# Designing a minibinder against a flatworm RH1 domain-containing protein

The target was an RH1 domain-containing protein from Platyhelminthes.

Target sequence: MSLVGLREPLHPGTPTTSTVHHSATISNALGPPFITVLDVYDVAAAIGKDFETIIDKYGPDSITNLMPKVISVLEELEDYATRFESEDREIITLQAAVERLEAEKNERAEDQSRYEKVQIFNLFSL

Starting binder sequence: MSEEELREEFYEKAGEAVKKGAISARRVLRLLWYILMNPGIPREEAYKEAIEAIDEAMKELEEKQ

Folding the sequences together gives this model.
């Protein structure tokens, strides 16, 4: 696989319509309620810099077995972050649709009530 | 450019590329693996190749916008 041929997933969506929808970030104790792909990158970059330091001091053999495991964990974490962001966008979309349908239902109920009142009024006014 | 300067450029460009959605954090990790564990070329050349891959991805993203 060439470095140019690597692909990445689509950007995931945001969380629910509640007043606060954040995830805890690995690098930010006061951050959003869920991890994002950028949070995964921040951690990956920090670990990468630490790996460079270790390799420079102790040679590449010092991390040969560790680095694939760390990459696998970070890949799994990115997959979760992508899915969380996508699921939150879907939730927001569905919540907006529910709100629209509820508003339409209330409008029909109010229109029916107004129609019935007008018919009663017309009946008595004629 | 020195290895240190290329390293700093790599991380700066990788971060921007991830932020814009041109590459994934997973791809950045695999580029780092290539750079750090590739015995066949100098690390400076590995950084240059990785930066070129990022630049190409950013160019492709910009052309689609």
């Amino acid at each position: 696989m060439s470095l140019v041929g690597l692909r990445e997933p689509l950007h995931p969506g945001t969380p629910t319509t509640s007043t606060v929808h954040h995830s805890a970030t690995i690098s930010n104790a006061l951050g959003p309620p869920f991890i994002t792909v950028l949070d995964v990158y921040d951690v990956a970059a920090a670990i990468g810099k630490d790996f460079e330091t270790i390799i420079d001091k102790y040679g590449p053999d010092s991390i040969t077995n560790l680095m694939p495991k760390v990459i696998s964990v970070l890949e799994e974490l990115e997959d979760y972050a992508t899915r969380f962001e996508s699921e939150d966008r879907e939730i927001i979309t569905l919540q907006a649709a529910v709100e629209r349908l509820e508003a339409e239902k209330n409008e029909r109920a109010e229109d029916q009530s107004r129609y019935e009142k007008v018919q009663i009024f017309n009946l008595f006014s004629l | 450019m020195s290895e240190e300067e290329l390293r700093e450029e790599f991380y700066e460009k990788a971060g921007e590329a991830v932020k814009k959605g041109a590459i994934s954090a997973r791809r950045v990790l695999r580029l780092l693996w290539y750079i750090l564990m590739n015995p066949g070329i100098p690390r400076e050349e590995a950084y240059k190749e990785a930066i070129e891959a990022i630049d190409e991805a950013m160019k492709e993203l910009e052309e689609k916008q």

All structures and outcomes here were computed by a model, and none was confirmed by experiment.

## Positions across the binder's helices

Round 1 changed the binder's Leu29 to Thr in helix 2 and Ala50 to Tyr in helix 3. The model could not place the starting design reliably on the target, so neither residue had known contacts. The pair was predicted to diminish binding and was dropped. The variant's placement was also uncertain, and the loss could not be assigned to either substitution.

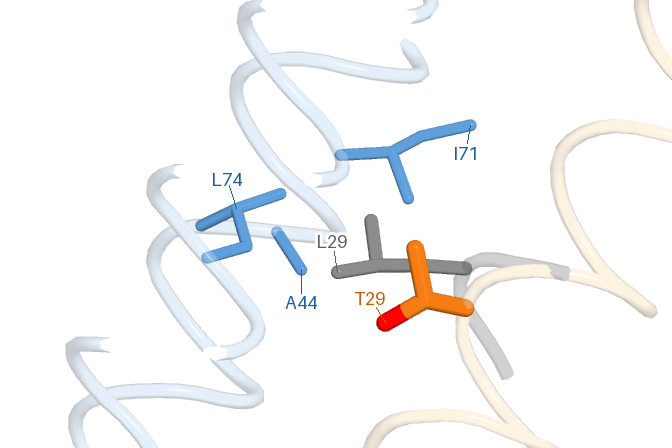
Leu29 to Thr is shown near the target's Ala44, Ile71 and Leu74, with the old side chain gray, the new one orange and target residues blue. Each close-up shows one of several predicted models, with close polar atoms joined by dashes; the text goes by what most predictions agree on, which may be fewer bonds.

Round 2 changed Val18 to Glu in helix 1, where the valine had no established partners. By the model, this variant was less likely to bind, and it was discarded. Putting a charge in place of a small hydrophobic group may have been costly, but there was no dependable complex to check this against.

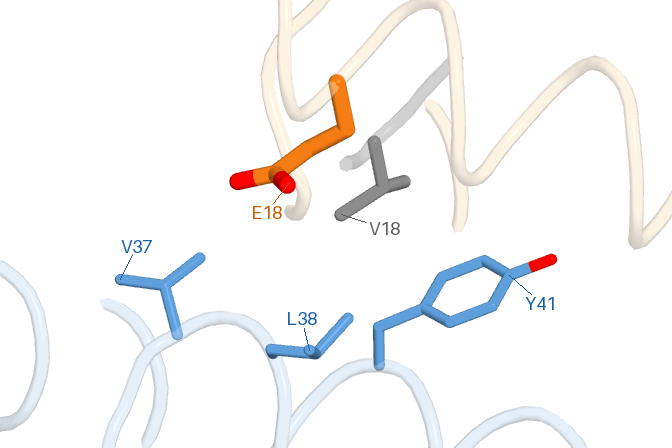
Val18 to Glu is shown with the target's Val37, Leu38 and Tyr41.

Round 3 tried Arg27 to Lys in helix 2, another position with unknown contacts. Predicted binding stayed about the same, and the parent sequence was kept. The substitution preserved the positive charge and left the docking unresolved.

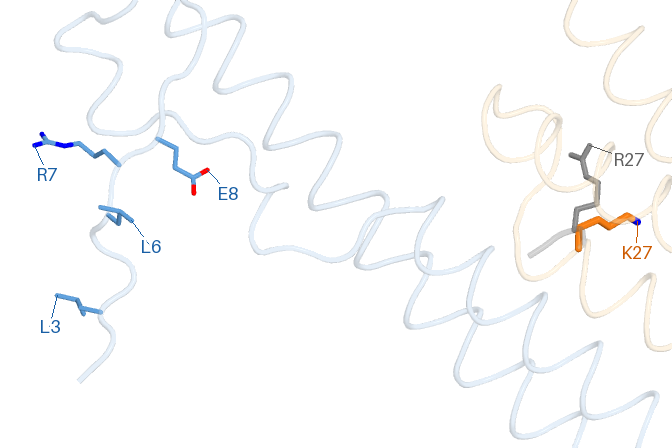
Arg27 to Lys is shown with the target's Leu3, Leu6, Arg7 and Glu8.

In round 4, Glu56 to Ile replaced a helix 3 acid, also without known partners, with a hydrophobic side chain. The variant was about as likely to bind as before, by the model, and was not retained. It still had no well-defined position on the target.

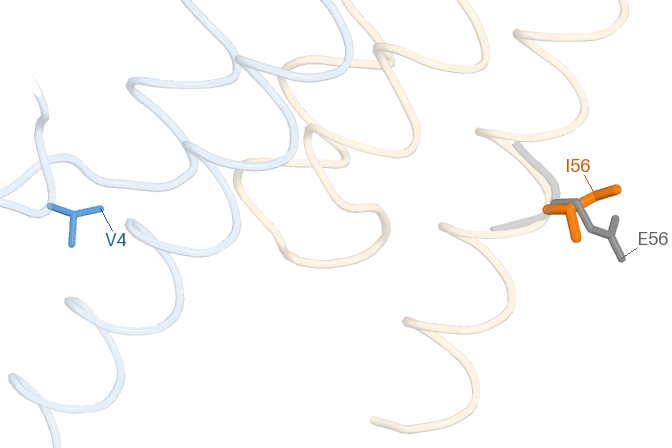
Glu56 to Ile is shown near the target's Val4.

## Helix 2 and its neighbors

Round 5 changed Leu29 to Ile, at a position whose contacts were still undetermined. This was predicted to boost binding greatly, and the variant became the parent sequence. The complex was now well defined, with Ile29 nestled against the target's Ala44, Ile71 and Leu74.

Leucine and isoleucine are equally large and both hydrophobic, but isoleucine branches closer to the backbone. That shape probably suited this nonpolar patch. Threonine, tried in round 1 alongside another substitution, branches the same way but is smaller and polar, so branching alone may not have been enough.

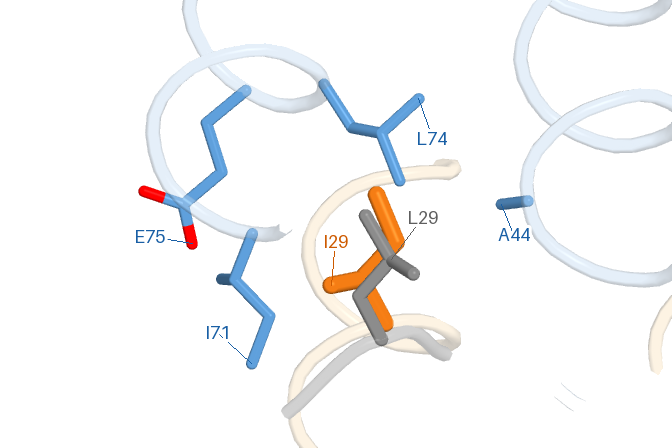
Leu29 to Ile is shown with the target's Ala44, Ile71, Leu74 and Glu75.

Round 6 combined Arg7 to Phe in helix 1 with Met37 to Ala in helix 2. Arg7 had formed a salt bridge with the target's Glu52, while Met37 had rested on its Pro60, Ile63 and Met67. The model made the variant far less likely to bind, and it was set aside. The docking became uncertain again. Losing the charge pair, the hydrophobic cover or both could have been responsible.

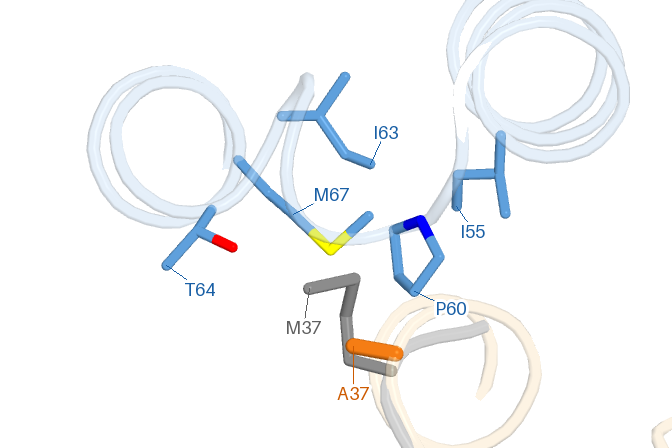
Met37 to Ala is shown with the target's Ile55, Pro60, Ile63, Thr64 and Met67.

Round 7 changed Ala25 to Met in helix 2. The alanine had sat against the target's Val40, Tyr41 and Glu78, with a backbone hydrogen bond to Glu78. Predicted binding diminished sharply, so the alanine stayed. No reliable complex formed, probably because methionine was too long for a spot where the binder's backbone came so close to the target.

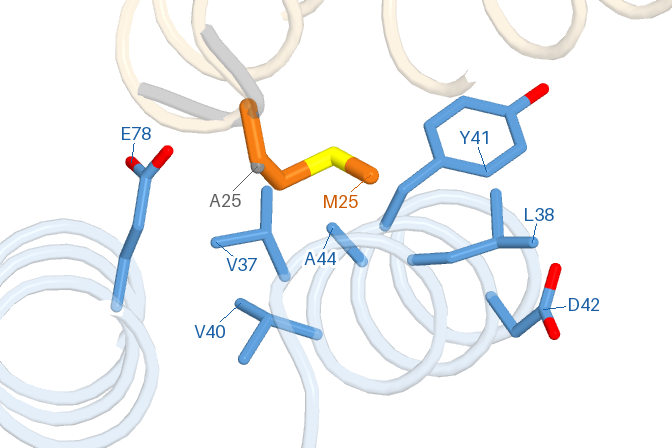
Ala25 to Met is shown with the variant laid onto the earlier design's pose, near the target's Val40, Tyr41, Ala44 and Glu78.

Round 8 paired Ile29 to Glu with Arg43 to Lys in helix 3. Ile29 had covered the target's Ala44, Ile71 and Leu74, and Arg43 had made salt bridges to its Glu52 and Asp56. Together they left the binder much less likely to bind, by the model, and neither was kept. The model could no longer settle on a placement. Burying an acid in a nonpolar patch seemed the likelier cause, though lysine might also have bridged the two target acids less well than arginine.

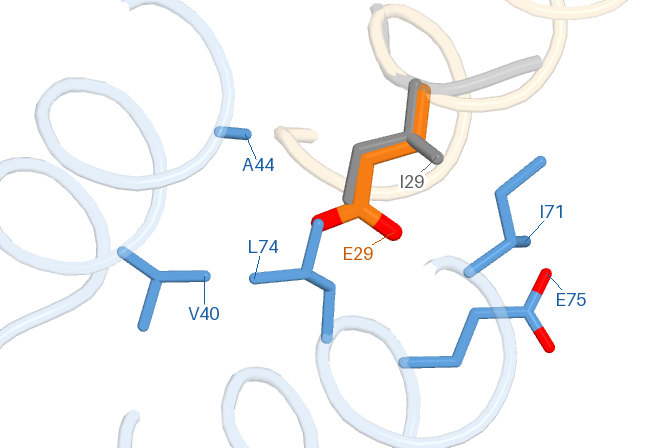
Ile29 to Glu is shown with the target's Val40, Ala44, Ile71, Leu74 and Glu75.

Round 9 tried Val28 to Asn in helix 2, where the valine had leaned on the target's Tyr41. A large drop in predicted binding ruled the substitution out. The complex lost its definition, suggesting that a polar amide was a poor partner for the tyrosine ring or disturbed the binder's own packing.

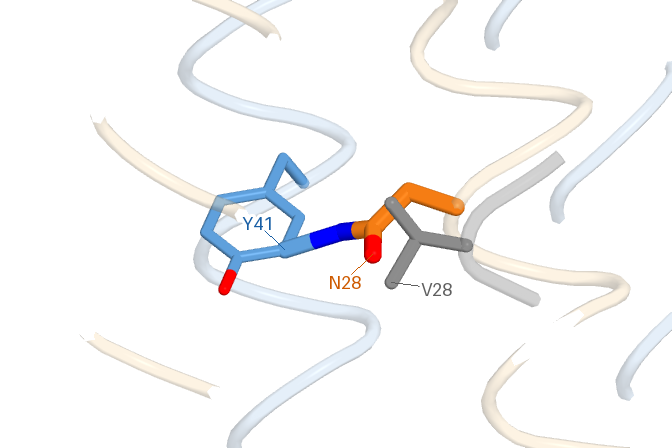
Val28 to Asn is shown beside the target's Tyr41.

## The helix ends and the surface around Ile71

Round 10 changed Glu3 to Pro at the start of helix 1. The glutamate had lain near the target's Glu52, which carried the same charge. Predicted binding was essentially unchanged, and the parent sequence stood. Pro3 made no lasting contact, while the binder's Tyr47 came to rest on Glu52. The repulsion had probably been minor, and proline is often tolerated in a helix's first turn.

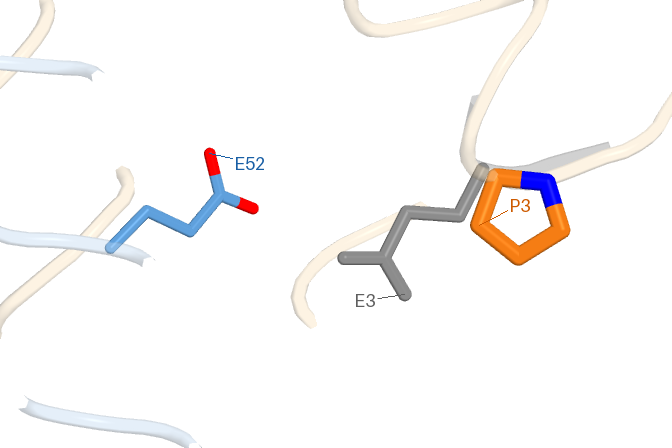
Glu3 to Pro is shown near the target's Glu52.

In round 11, Trp33 to Asp replaced a helix 2 ring that had lain across the target's Met67, Pro68 and Ile71. The variant was more likely to bind, by the model, and became the parent sequence. Asp33 touched only Ile71. Elsewhere, the binder's Leu36 reached the target's Gly48, and its Lys19 lost touch with the target's Leu38. Removing the bulky ring may have let helix 2 settle differently, but the contacts did not explain why an acid suited the site.

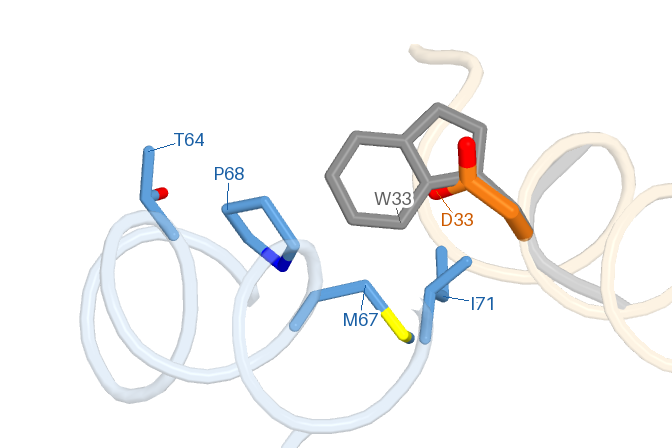
Trp33 to Asp is shown with the target's Thr64, Met67, Pro68 and Ile71.

Round 12 changed Lys64 to Ala near the end of helix 3, where the lysine had no consistent target partner. The substitution made no real difference to predicted binding and was not carried forward. Alanine also stayed clear of the target, as expected for a position outside the interface.

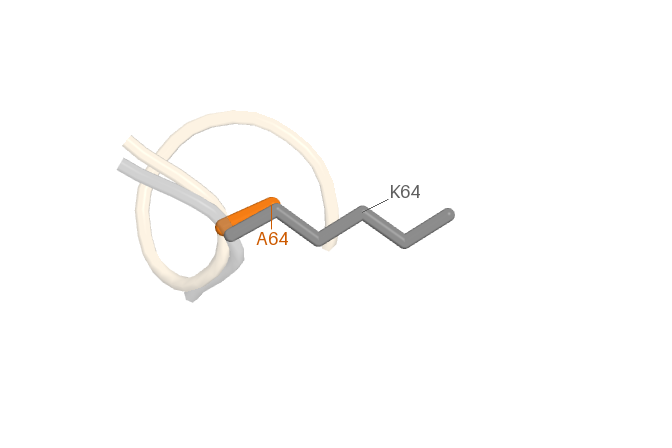
Lys64 to Ala is shown, with no target residue close enough to be drawn.

Round 13 changed Arg30 to Gly in helix 2, where the arginine had formed a salt bridge with the target's Glu75. This was predicted to diminish binding greatly, and Arg30 was kept. Glycine had no stable contact. The binder also lost the salt bridge from Arg26 to the target's Asp79 and the contact from Leu36 to its Gly48. Beyond removing a useful charge, the flexible glycine may have loosened the helix.

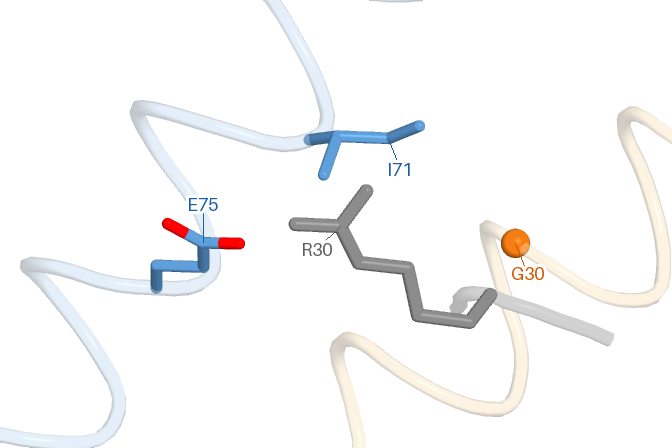
Arg30 to Gly is shown with the target's Ile71 and Glu75.

## The surfaces around Ala45 and Ile71

Round 14 tried Tyr11 to His in helix 1. The tyrosine had lain against the target's Ala45 and Lys49, with a hydrogen bond involving the backbone to its Tyr41. By the model, the variant was far less likely to bind, and it was dropped. Histidine kept all these contacts, and the binder's Lys19 regained the target's Leu38, so the contacts did not account for the loss. The smaller, more polar ring may have covered the surface less well.

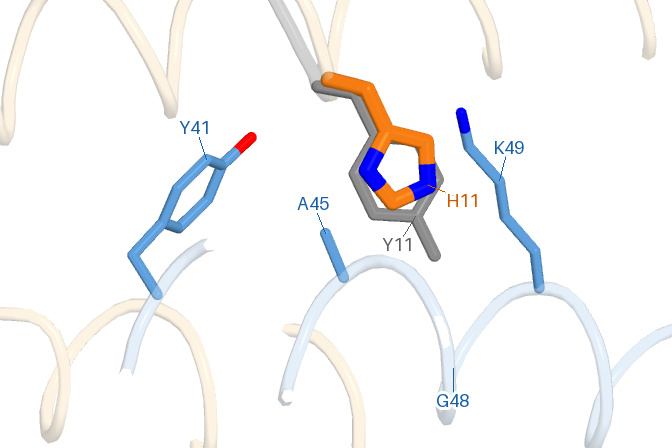
Tyr11 to His is shown with the target's Tyr41, Ala45, Gly48 and Lys49.

Round 15 changed Asp33 to Asn, at the position touching the target's Ile71. Predicted binding diminished, and the aspartate remained. Asparagine, nearly the same size, still touched Ile71. Small size therefore seemed not to be the only advantage of Asp33. Its charge may have helped, although it made no salt bridge to the target.

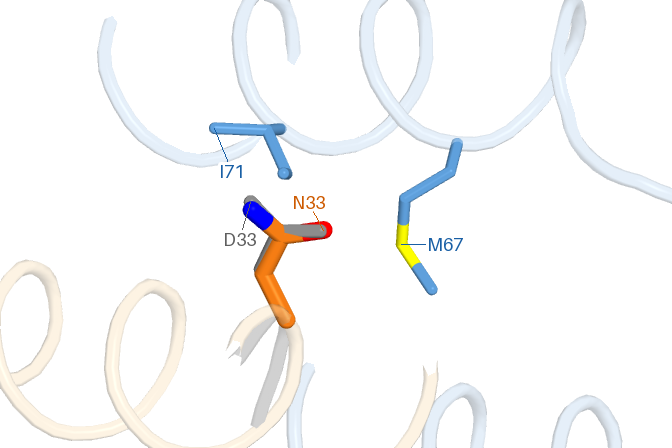
Asp33 to Asn is shown with the target's Met67 and Ile71.

Round 16 combined Leu32 to Ile in helix 2 with Leu61 to Tyr in helix 3. Leu32 had only grazed the target's Ala44 and Gly48, and Leu61 had made no persistent contact. The pair was predicted to boost binding, and both entered the parent sequence.

Ile32 brushed the same residues and also Ala45, while Tyr61 stayed off the target. The binder's Lys19, Ala25 and Leu36 picked up packing with the target's Leu38, Glu78 and Phe51, respectively. A small adjustment around Ile32 was a plausible cause, but neither substitution was tested alone.

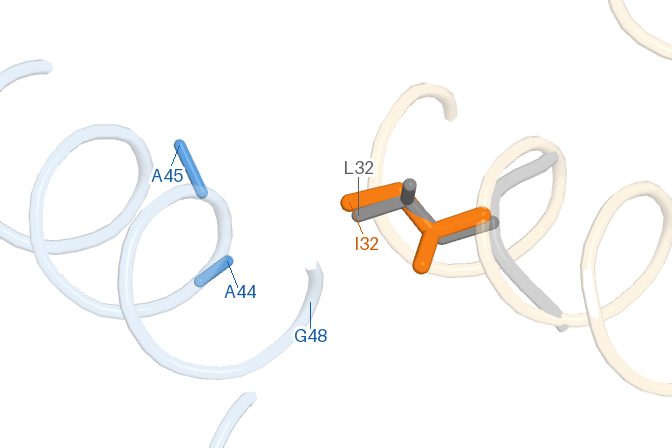
Leu32 to Ile is shown with the target's Ala44, Ala45 and Gly48.

## The whole interface

The best design came from round 16 and carried Leu29 to Ile, Leu32 to Ile, Trp33 to Asp and Leu61 to Tyr. By the model, it was far more likely to bind than the starting design, and its interface was predicted with confidence.

Final binder sequence: MSEEELREEFYEKAGEAVKKGAISARRVIRLIDYILMNPGIPREEAYKEAIEAIDEAMKEYEEKQ

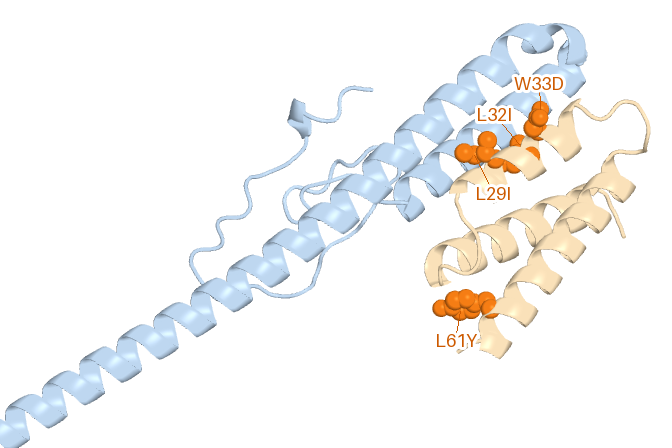
The final complex is shown with the target pale blue, the binder pale orange and the side chains that differ from the start as orange spheres.

The predictions favored a closely fitted hydrophobic center, carried mainly by the binder's helix 2. The clearest preference was for isoleucine at position 29, against the target's Ala44, Ile71 and Leu74. Around the target's Tyr41, they favored a small residue at binder position 25, a nonpolar one at 28 and tyrosine over histidine at 11. The binder's Val18, Leu36 and Met37 extended the nonpolar contact, though their individual contributions to this complex were not isolated.

The target's acidic edges appeared to suit arginine. The binder's Arg30 paired with Glu75 and had the most direct support. Its Arg26 paired with Asp79, Arg7 with Glu52, and Arg43 with both Glu52 and Asp56. At binder position 33, aspartate was favored over both tryptophan and asparagine, while Ile32 and Tyr61 were supported only as a pair.

The predictions argued against bulk at binder position 25, glycine at 30 and polar side chains at 28 and probably at 18 and 29. The substitutions tried at positions 3 and 64 mattered little. Near the center, even a subtle change of side-chain shape could greatly alter predicted binding.